# A nanobody against an acidic loop of an acyl carrier protein

The surface covered by the binder was a small one: the end of a helix, carrying an arginine and an aspartate, and the loop after it, where three aspartates in a row lead into an alanine. This patch belongs to our target, an acyl carrier protein from Alphaproteobacteria. The binder was a nanobody of 125 residues.

The target sequence: MTEAEIIDRIEALVRDELDDDAISIQRSTRAVDVPGWDSLAHVRIVVAIERAFGVRFPMSAIGDVRDVGGLVDLIRRTA

The starting nanobody: EVQLVESGGGLVEAGGSLRLSCVASGLTFSSYGMAWFRQVPGQEREFVSHISRKSLITYYADSVKGRFTISRDNAKNAMYLQMNELKPDDTAVYYCAALRRSSKSVYSPDEYLFWGQGTQVTVSS

Residues are numbered sequentially along each chain, with no antibody scheme. In the starting model, the nanobody's CDR2 loop gathered around target Asp19, Asp20 and Asp21, while its CDR3 reached Arg15, Asp21, Ala22 and the more distant Asp8.

All the structures and binding effects here were computed, and none was measured. Each step made one or two swaps in the best design so far, which we will call the reference, and was compared with it.

## Step 1: S103A

With S103A, in CDR3, predicted affinity was about the same. Ser103 had hydrogen-bonded to target Arg15 through both its backbone and its side chain. Alanine gave up the hydroxyl but kept the backbone bond, which suggests that the hydroxyl added little. The starting design remained the reference.

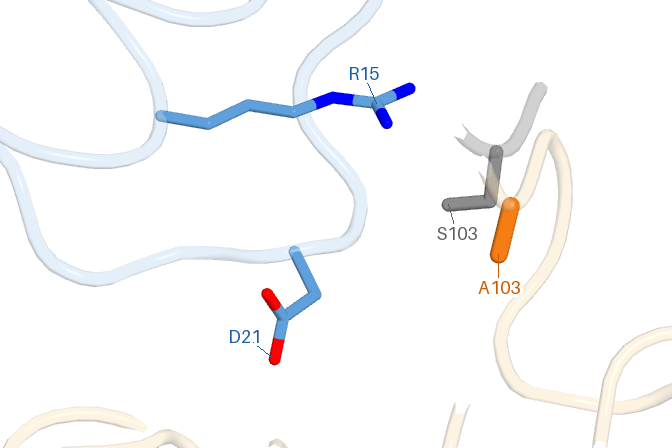
S103A near target Arg15 and Asp21, with the old side chain in gray, the new one in orange and the target's residues in blue. The close-ups each come from a single predicted structure, whose polar contacts are dashed; the description keeps to bonds found in a majority of the models.

## Step 2: Y59F

The CDR2 swap Y59F was predicted to bind worse. Tyr59 had made a hydrogen bond to target Asp20 and rested against Ala22. The variant could not be placed with confidence, so its contacts were unknown. Phenylalanine lacks only the hydroxyl, however, so the bond to the aspartate probably mattered. Tyrosine stayed.

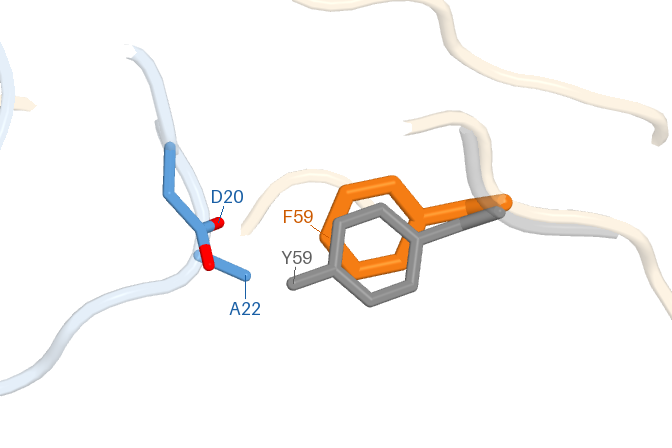
Y59F laid onto the earlier design's pose, with target Asp20 and Ala22.

## Step 3: G33A

G33A, in CDR1, raised predicted affinity by a large margin. Glycine and alanine both only grazed target Asp21, and the nanobody's His50 actually lost its hydrogen bond and packing with that residue. The contacts therefore did not explain the gain. The added methyl may have steadied the loop, since alanine allows fewer backbone conformations than glycine. This design became the reference.

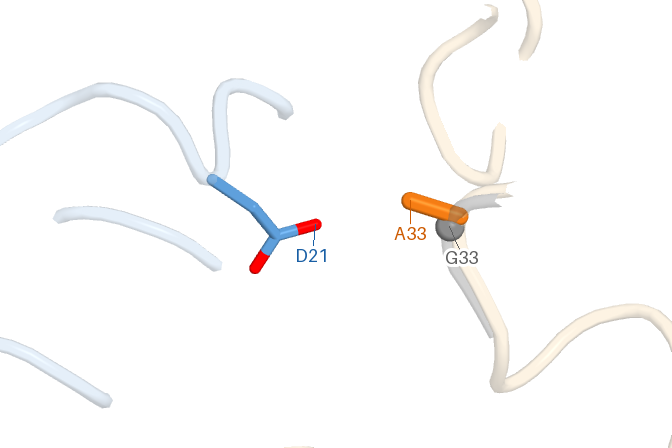
G33A beside target Asp21.

## Step 4: I57V

Predicted affinity fell sharply with I57V, in CDR2. Ile57 had lain against target Asp20, and the valine variant gave no reliable model of the complex. Valine is just one methyl group shorter, and without a pose the size of the loss could not be explained. The reference kept Ile57.

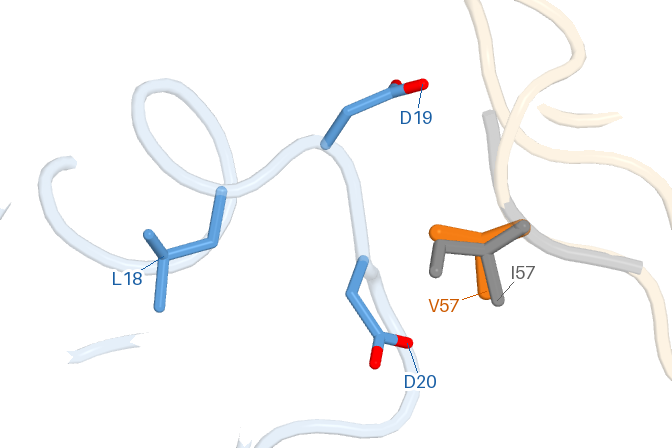
I57V laid onto the earlier design's pose, with target Leu18, Asp19 and Asp20.

## Step 5: A33T and R53S

Together, A33T in CDR1 and R53S in CDR2 were predicted to bind far worse. Ala33 had only skimmed target Asp21, whereas Arg53 had formed salt bridges with Asp16 and Asp21, a hydrogen bond to the backbone of Arg15, and another from its own backbone to Asp19. The variant had no dependable pose. Removing a positive charge from among aspartates was a plausible cause, but the threonine could also have been responsible. Neither swap was kept.

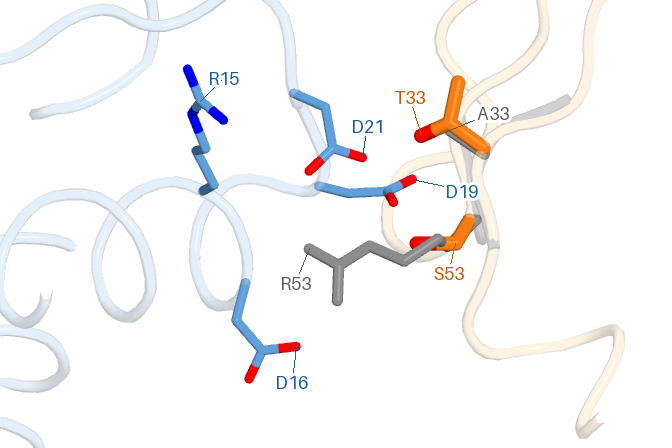
A33T and R53S laid onto the earlier design's pose, with target Arg15, Asp16, Asp19 and Asp21.

## Step 6: R101A

R101A, in CDR3, left predicted affinity essentially unchanged. Arg101 had just brushed target Arg15, and alanine made no lasting contact. Even near an acidic patch, then, an arginine without a partner seemed to contribute little. The reference stayed as it was.

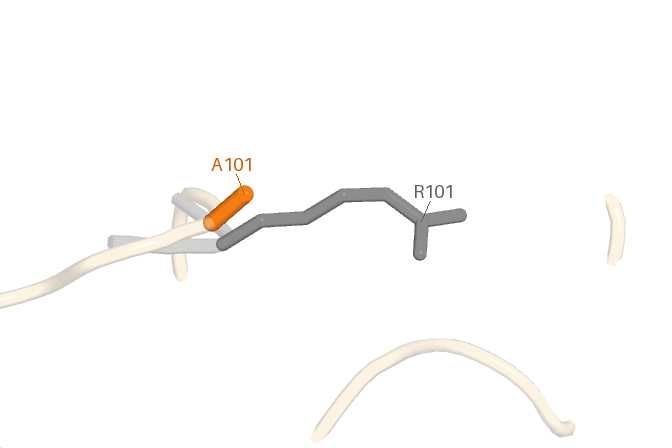
R101A, with no target residue close enough to be drawn.

## Step 7: V106R

Predicted affinity was lower with V106R, further along CDR3. Val106 had packed against target Asp21 and Ala22. Arginine instead formed a salt bridge with Asp20, and the nanobody's Ser103 gained a hydrogen bond to the backbone of Asp21. Meanwhile Tyr59 lost its hold on Asp20 and Ala22, and Ser52 lost its bond to the backbone of Asp19. The new charge pair apparently cost more in existing contacts than it supplied, and valine stayed.

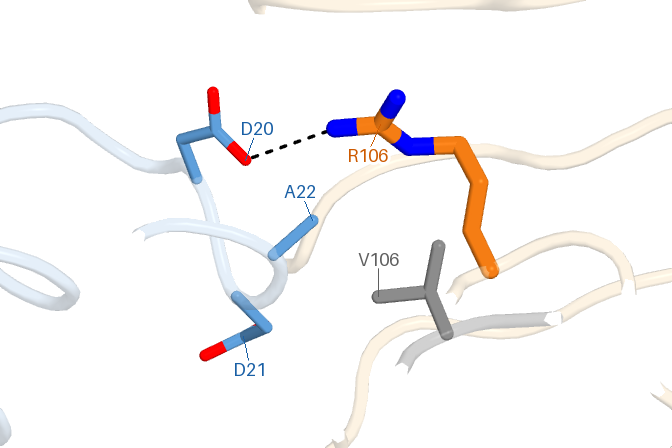
V106R with target Asp20, Asp21 and Ala22.

## Step 8: V106I

At the same position, V106I was predicted to bind better. Isoleucine covered target Asp21 and Ala22 as valine had, and the nanobody's Tyr59 now also packed against Asp20. Isoleucine keeps valine's branch at the beta carbon and adds a methyl, so it may have filled the space more snugly. It was carried into the new reference, alongside Ala33.

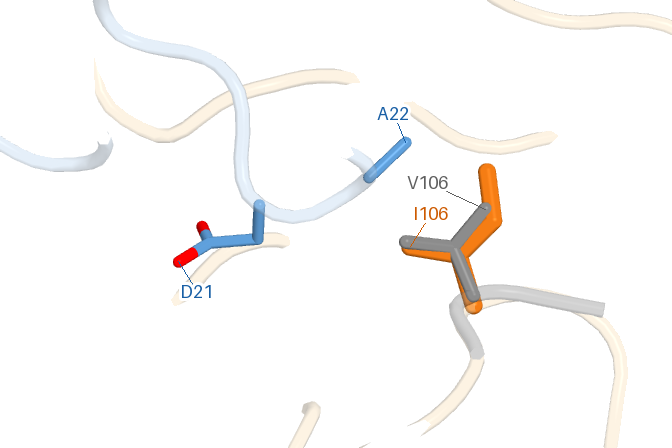
V106I with target Asp21 and Ala22.

## Step 9: I106A

I106A was predicted to destabilize the complex severely. Isoleucine had sat against target Asp21 and Ala22, and with alanine no convincing pose emerged. A lone methyl was probably too small to supply that packing. Ile106 was retained.

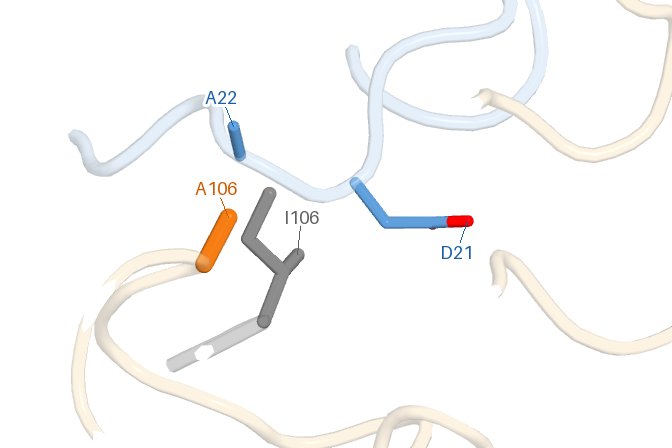
I106A with target Asp21 and Ala22.

## Step 10: L99K and L113D

The CDR3 pair L99K and L113D gave a much lower predicted affinity. Leu99 had packed against target Asp21, while Leu113 had no persistent contact with the target. The variant's placement was too uncertain to read. Each swap put a charge in place of a hydrophobic side chain, which could have disturbed the interface or the loop itself, and their effects could not be separated. Both leucines stayed.

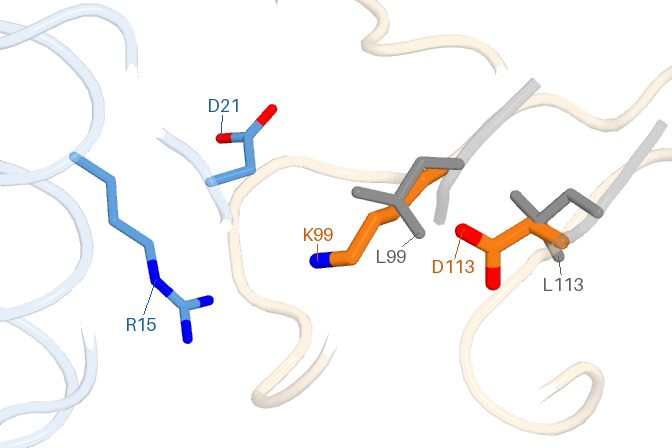
L99K and L113D, with target Arg15 and Asp21.

## Step 11: L99F

L99F, made alone, was predicted to bind much worse. Phenylalanine still leaned on target Asp21, and the nanobody's Lys104 even gained salt bridges with Asp8 and Glu11. These contacts did not account for the loss, although a broad, flat ring may have fitted poorly where leucine had sat. The swap was dropped.

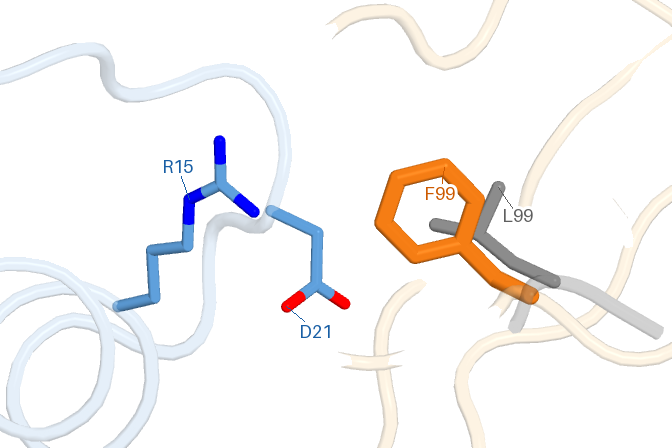
L99F with target Arg15 and Asp21.

## Step 12: L99H

With L99H, predicted affinity dropped steeply. Histidine hardly reached target Asp21, which leucine had packed against, and the nanobody's Ile106 lost its packing there too. Salt bridges appeared from Arg101 to target Asp16 and from Lys104 to Asp8 and Glu11, but did not compensate. Taken with phenylalanine, this suggested that the site suited leucine's aliphatic shape better than a ring. Leu99 remained.

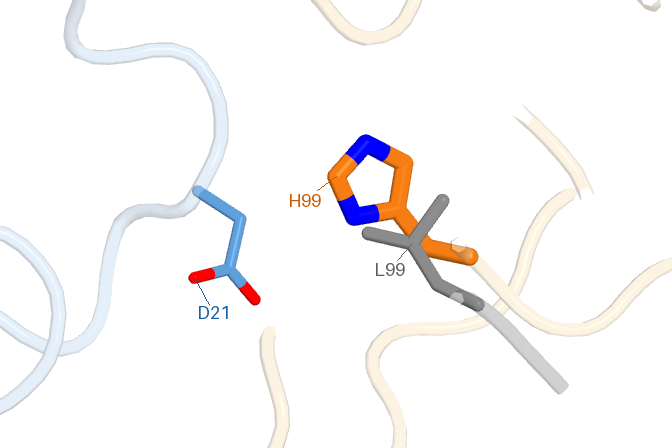
L99H beside target Asp21.

## Step 13: I57V and S103A

Combining I57V in CDR2 with S103A in CDR3 gave a higher predicted affinity. Val57 packed against target Asp20 as isoleucine had, and Ala103 kept serine's backbone hydrogen bond to Arg15. The nanobody's Ile106 lost its contact with Asp21, so the contacts offered no clear reason for the gain.

On their own, S103A had been neutral and I57V strongly unfavorable in the predictions, but both had been tried before Ile106 was present. Neither could take the credit here, and the contrast suggested that a swap's effect depended on the rest of the sequence. Both entered the new reference.

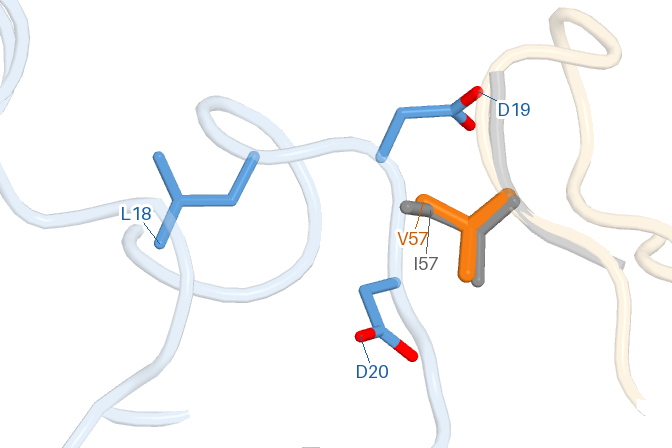
I57V with target Leu18, Asp19 and Asp20.

## Step 14: V57F

V57F sent predicted affinity far lower. Phenylalanine kept valine's contact with target Asp20, and the nanobody's Ile106 regained its packing on Asp21, so lost contacts were not the explanation. The ring may simply have been too bulky for a position beside the target's loop. Val57 stayed.

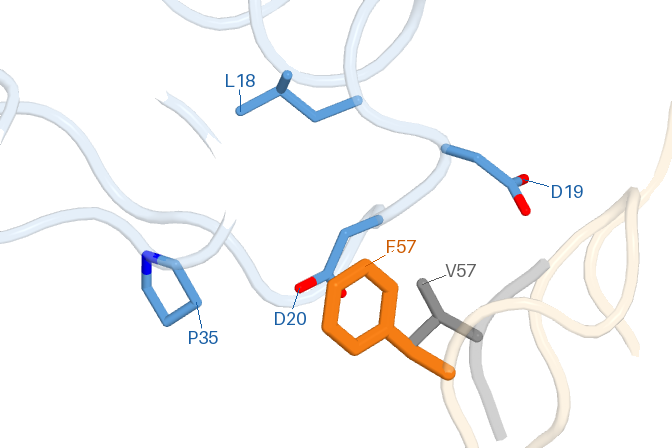
V57F with target Leu18, Asp19, Asp20 and Pro35.

## Step 15: A103E

The swap A103E was predicted to destabilize the complex greatly. Ala103 had made a backbone hydrogen bond to target Arg15. Glutamate might have paired with that arginine, but it held no stable contact at all. The nanobody's Arg53 also lost its bond to the backbone of Arg15, although Ile106 touched Asp21 again. A longer, negative side chain was probably unwelcome near so many aspartates, and alanine was kept.

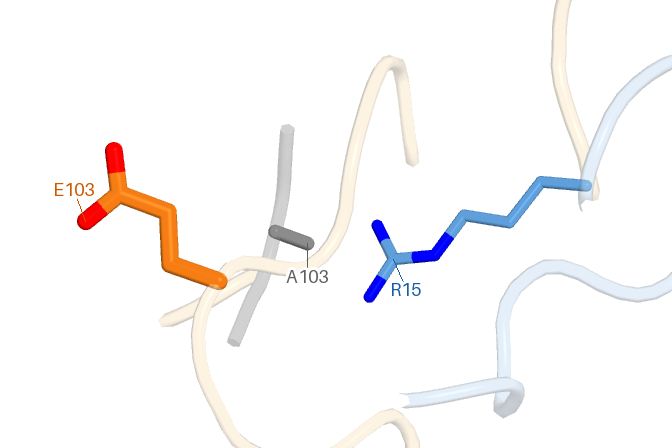
A103E beside target Arg15.

## Step 16: I106L

Predicted affinity was far lower for I106L. Leucine still packed against target Ala22, but the nanobody's Arg53 lost its bond to the backbone of Arg15, and Tyr59 no longer packed against Asp20. Leucine is an isomer of isoleucine that branches one carbon further out, so shape was the likely difference. Only the beta-branched valine and isoleucine had fared well here, and Ile106 stayed.

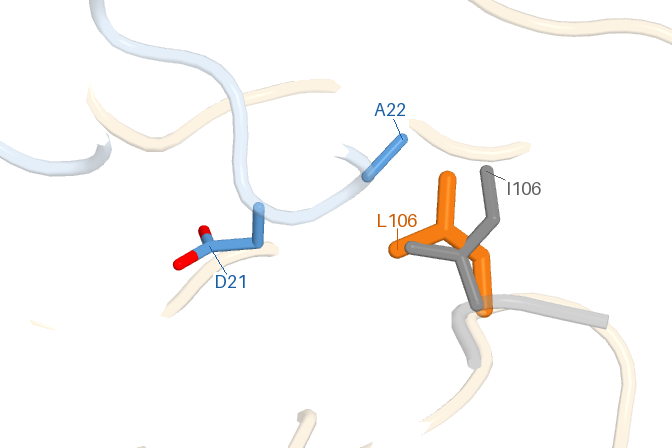
I106L with target Asp21 and Ala22.

## Step 17: R53Y

R53Y, in CDR2, was predicted to bind far worse. Arginine's salt bridges with target Asp16 and Asp21 disappeared, as did the hydrogen bonds to Arg15 and Asp19. Tyrosine offered only a hydrogen bond to Asp16, while the nanobody's Ile106 recovered its contact with Asp21. A neutral ring apparently could not replace a flexible, positive side chain between aspartates, which also fitted step 5. Arg53 was retained.

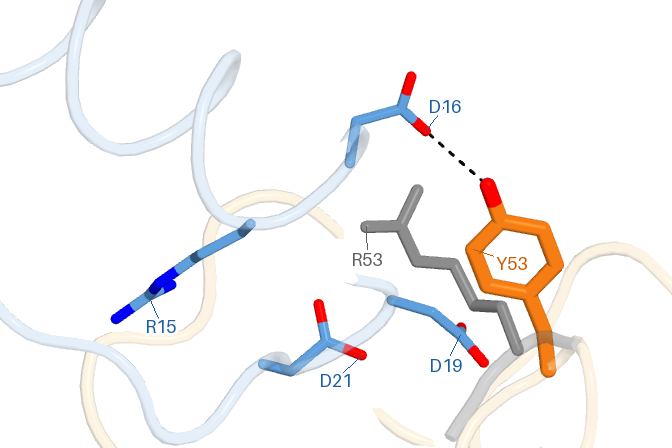
R53Y with target Arg15, Asp16, Asp19 and Asp21.

## What this target wants from a binder

The best design came from step 13 and carried G33A, I57V, S103A and V106I. It was predicted to bind far better than the starting nanobody, though its modelled interface was only moderately confident.

The final sequence: EVQLVESGGGLVEAGGSLRLSCVASGLTFSSYAMAWFRQVPGQEREFVSHISRKSLVTYYADSVKGRFTISRDNAKNAMYLQMNELKPDDTAVYYCAALRRSAKSIYSPDEYLFWGQGTQVTVSS

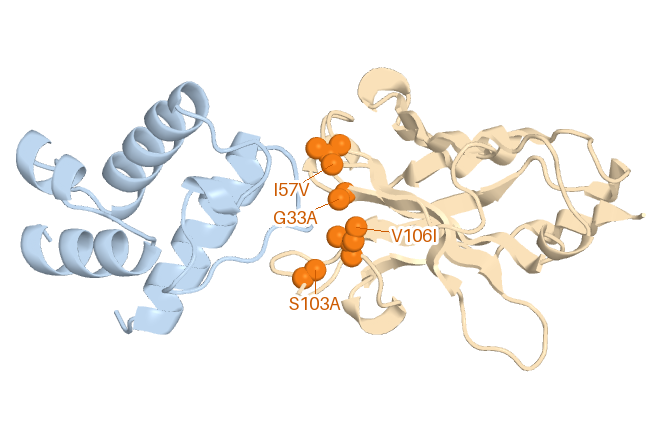
The whole final complex, with the target in pale blue, the binder in pale orange and the side chains that differ from the start as orange spheres.

The predictions favored a CDR2 that met the target's aspartates with well-placed polar groups: the positive Arg53 between Asp16 and Asp21, and the hydroxyl of Tyr59 on Asp20. Ser52 and the backbones of Lys54 and Leu56 hydrogen-bonded to target Asp19, although those positions were never varied.

Around these, the predictions favored aliphatic side chains of the right shape: leucine at binder position 99 against Asp21, isoleucine at 106 against Ala22, and isoleucine or valine at 57 against Asp20, with valine succeeding only alongside Ala103 and Ile106. Alanine was preferred to glycine at 33, and a small residue sufficed at 103, where the backbone held target Arg15.

They disfavored rings at binder positions 53, 57 and 99, phenylalanine at 59, glutamate at 103, and alanine, leucine or arginine at 106. Even on this acidic surface, extra salt bridges did not guarantee higher predicted affinity, and the models favored preserving the close fit around the aspartate loop.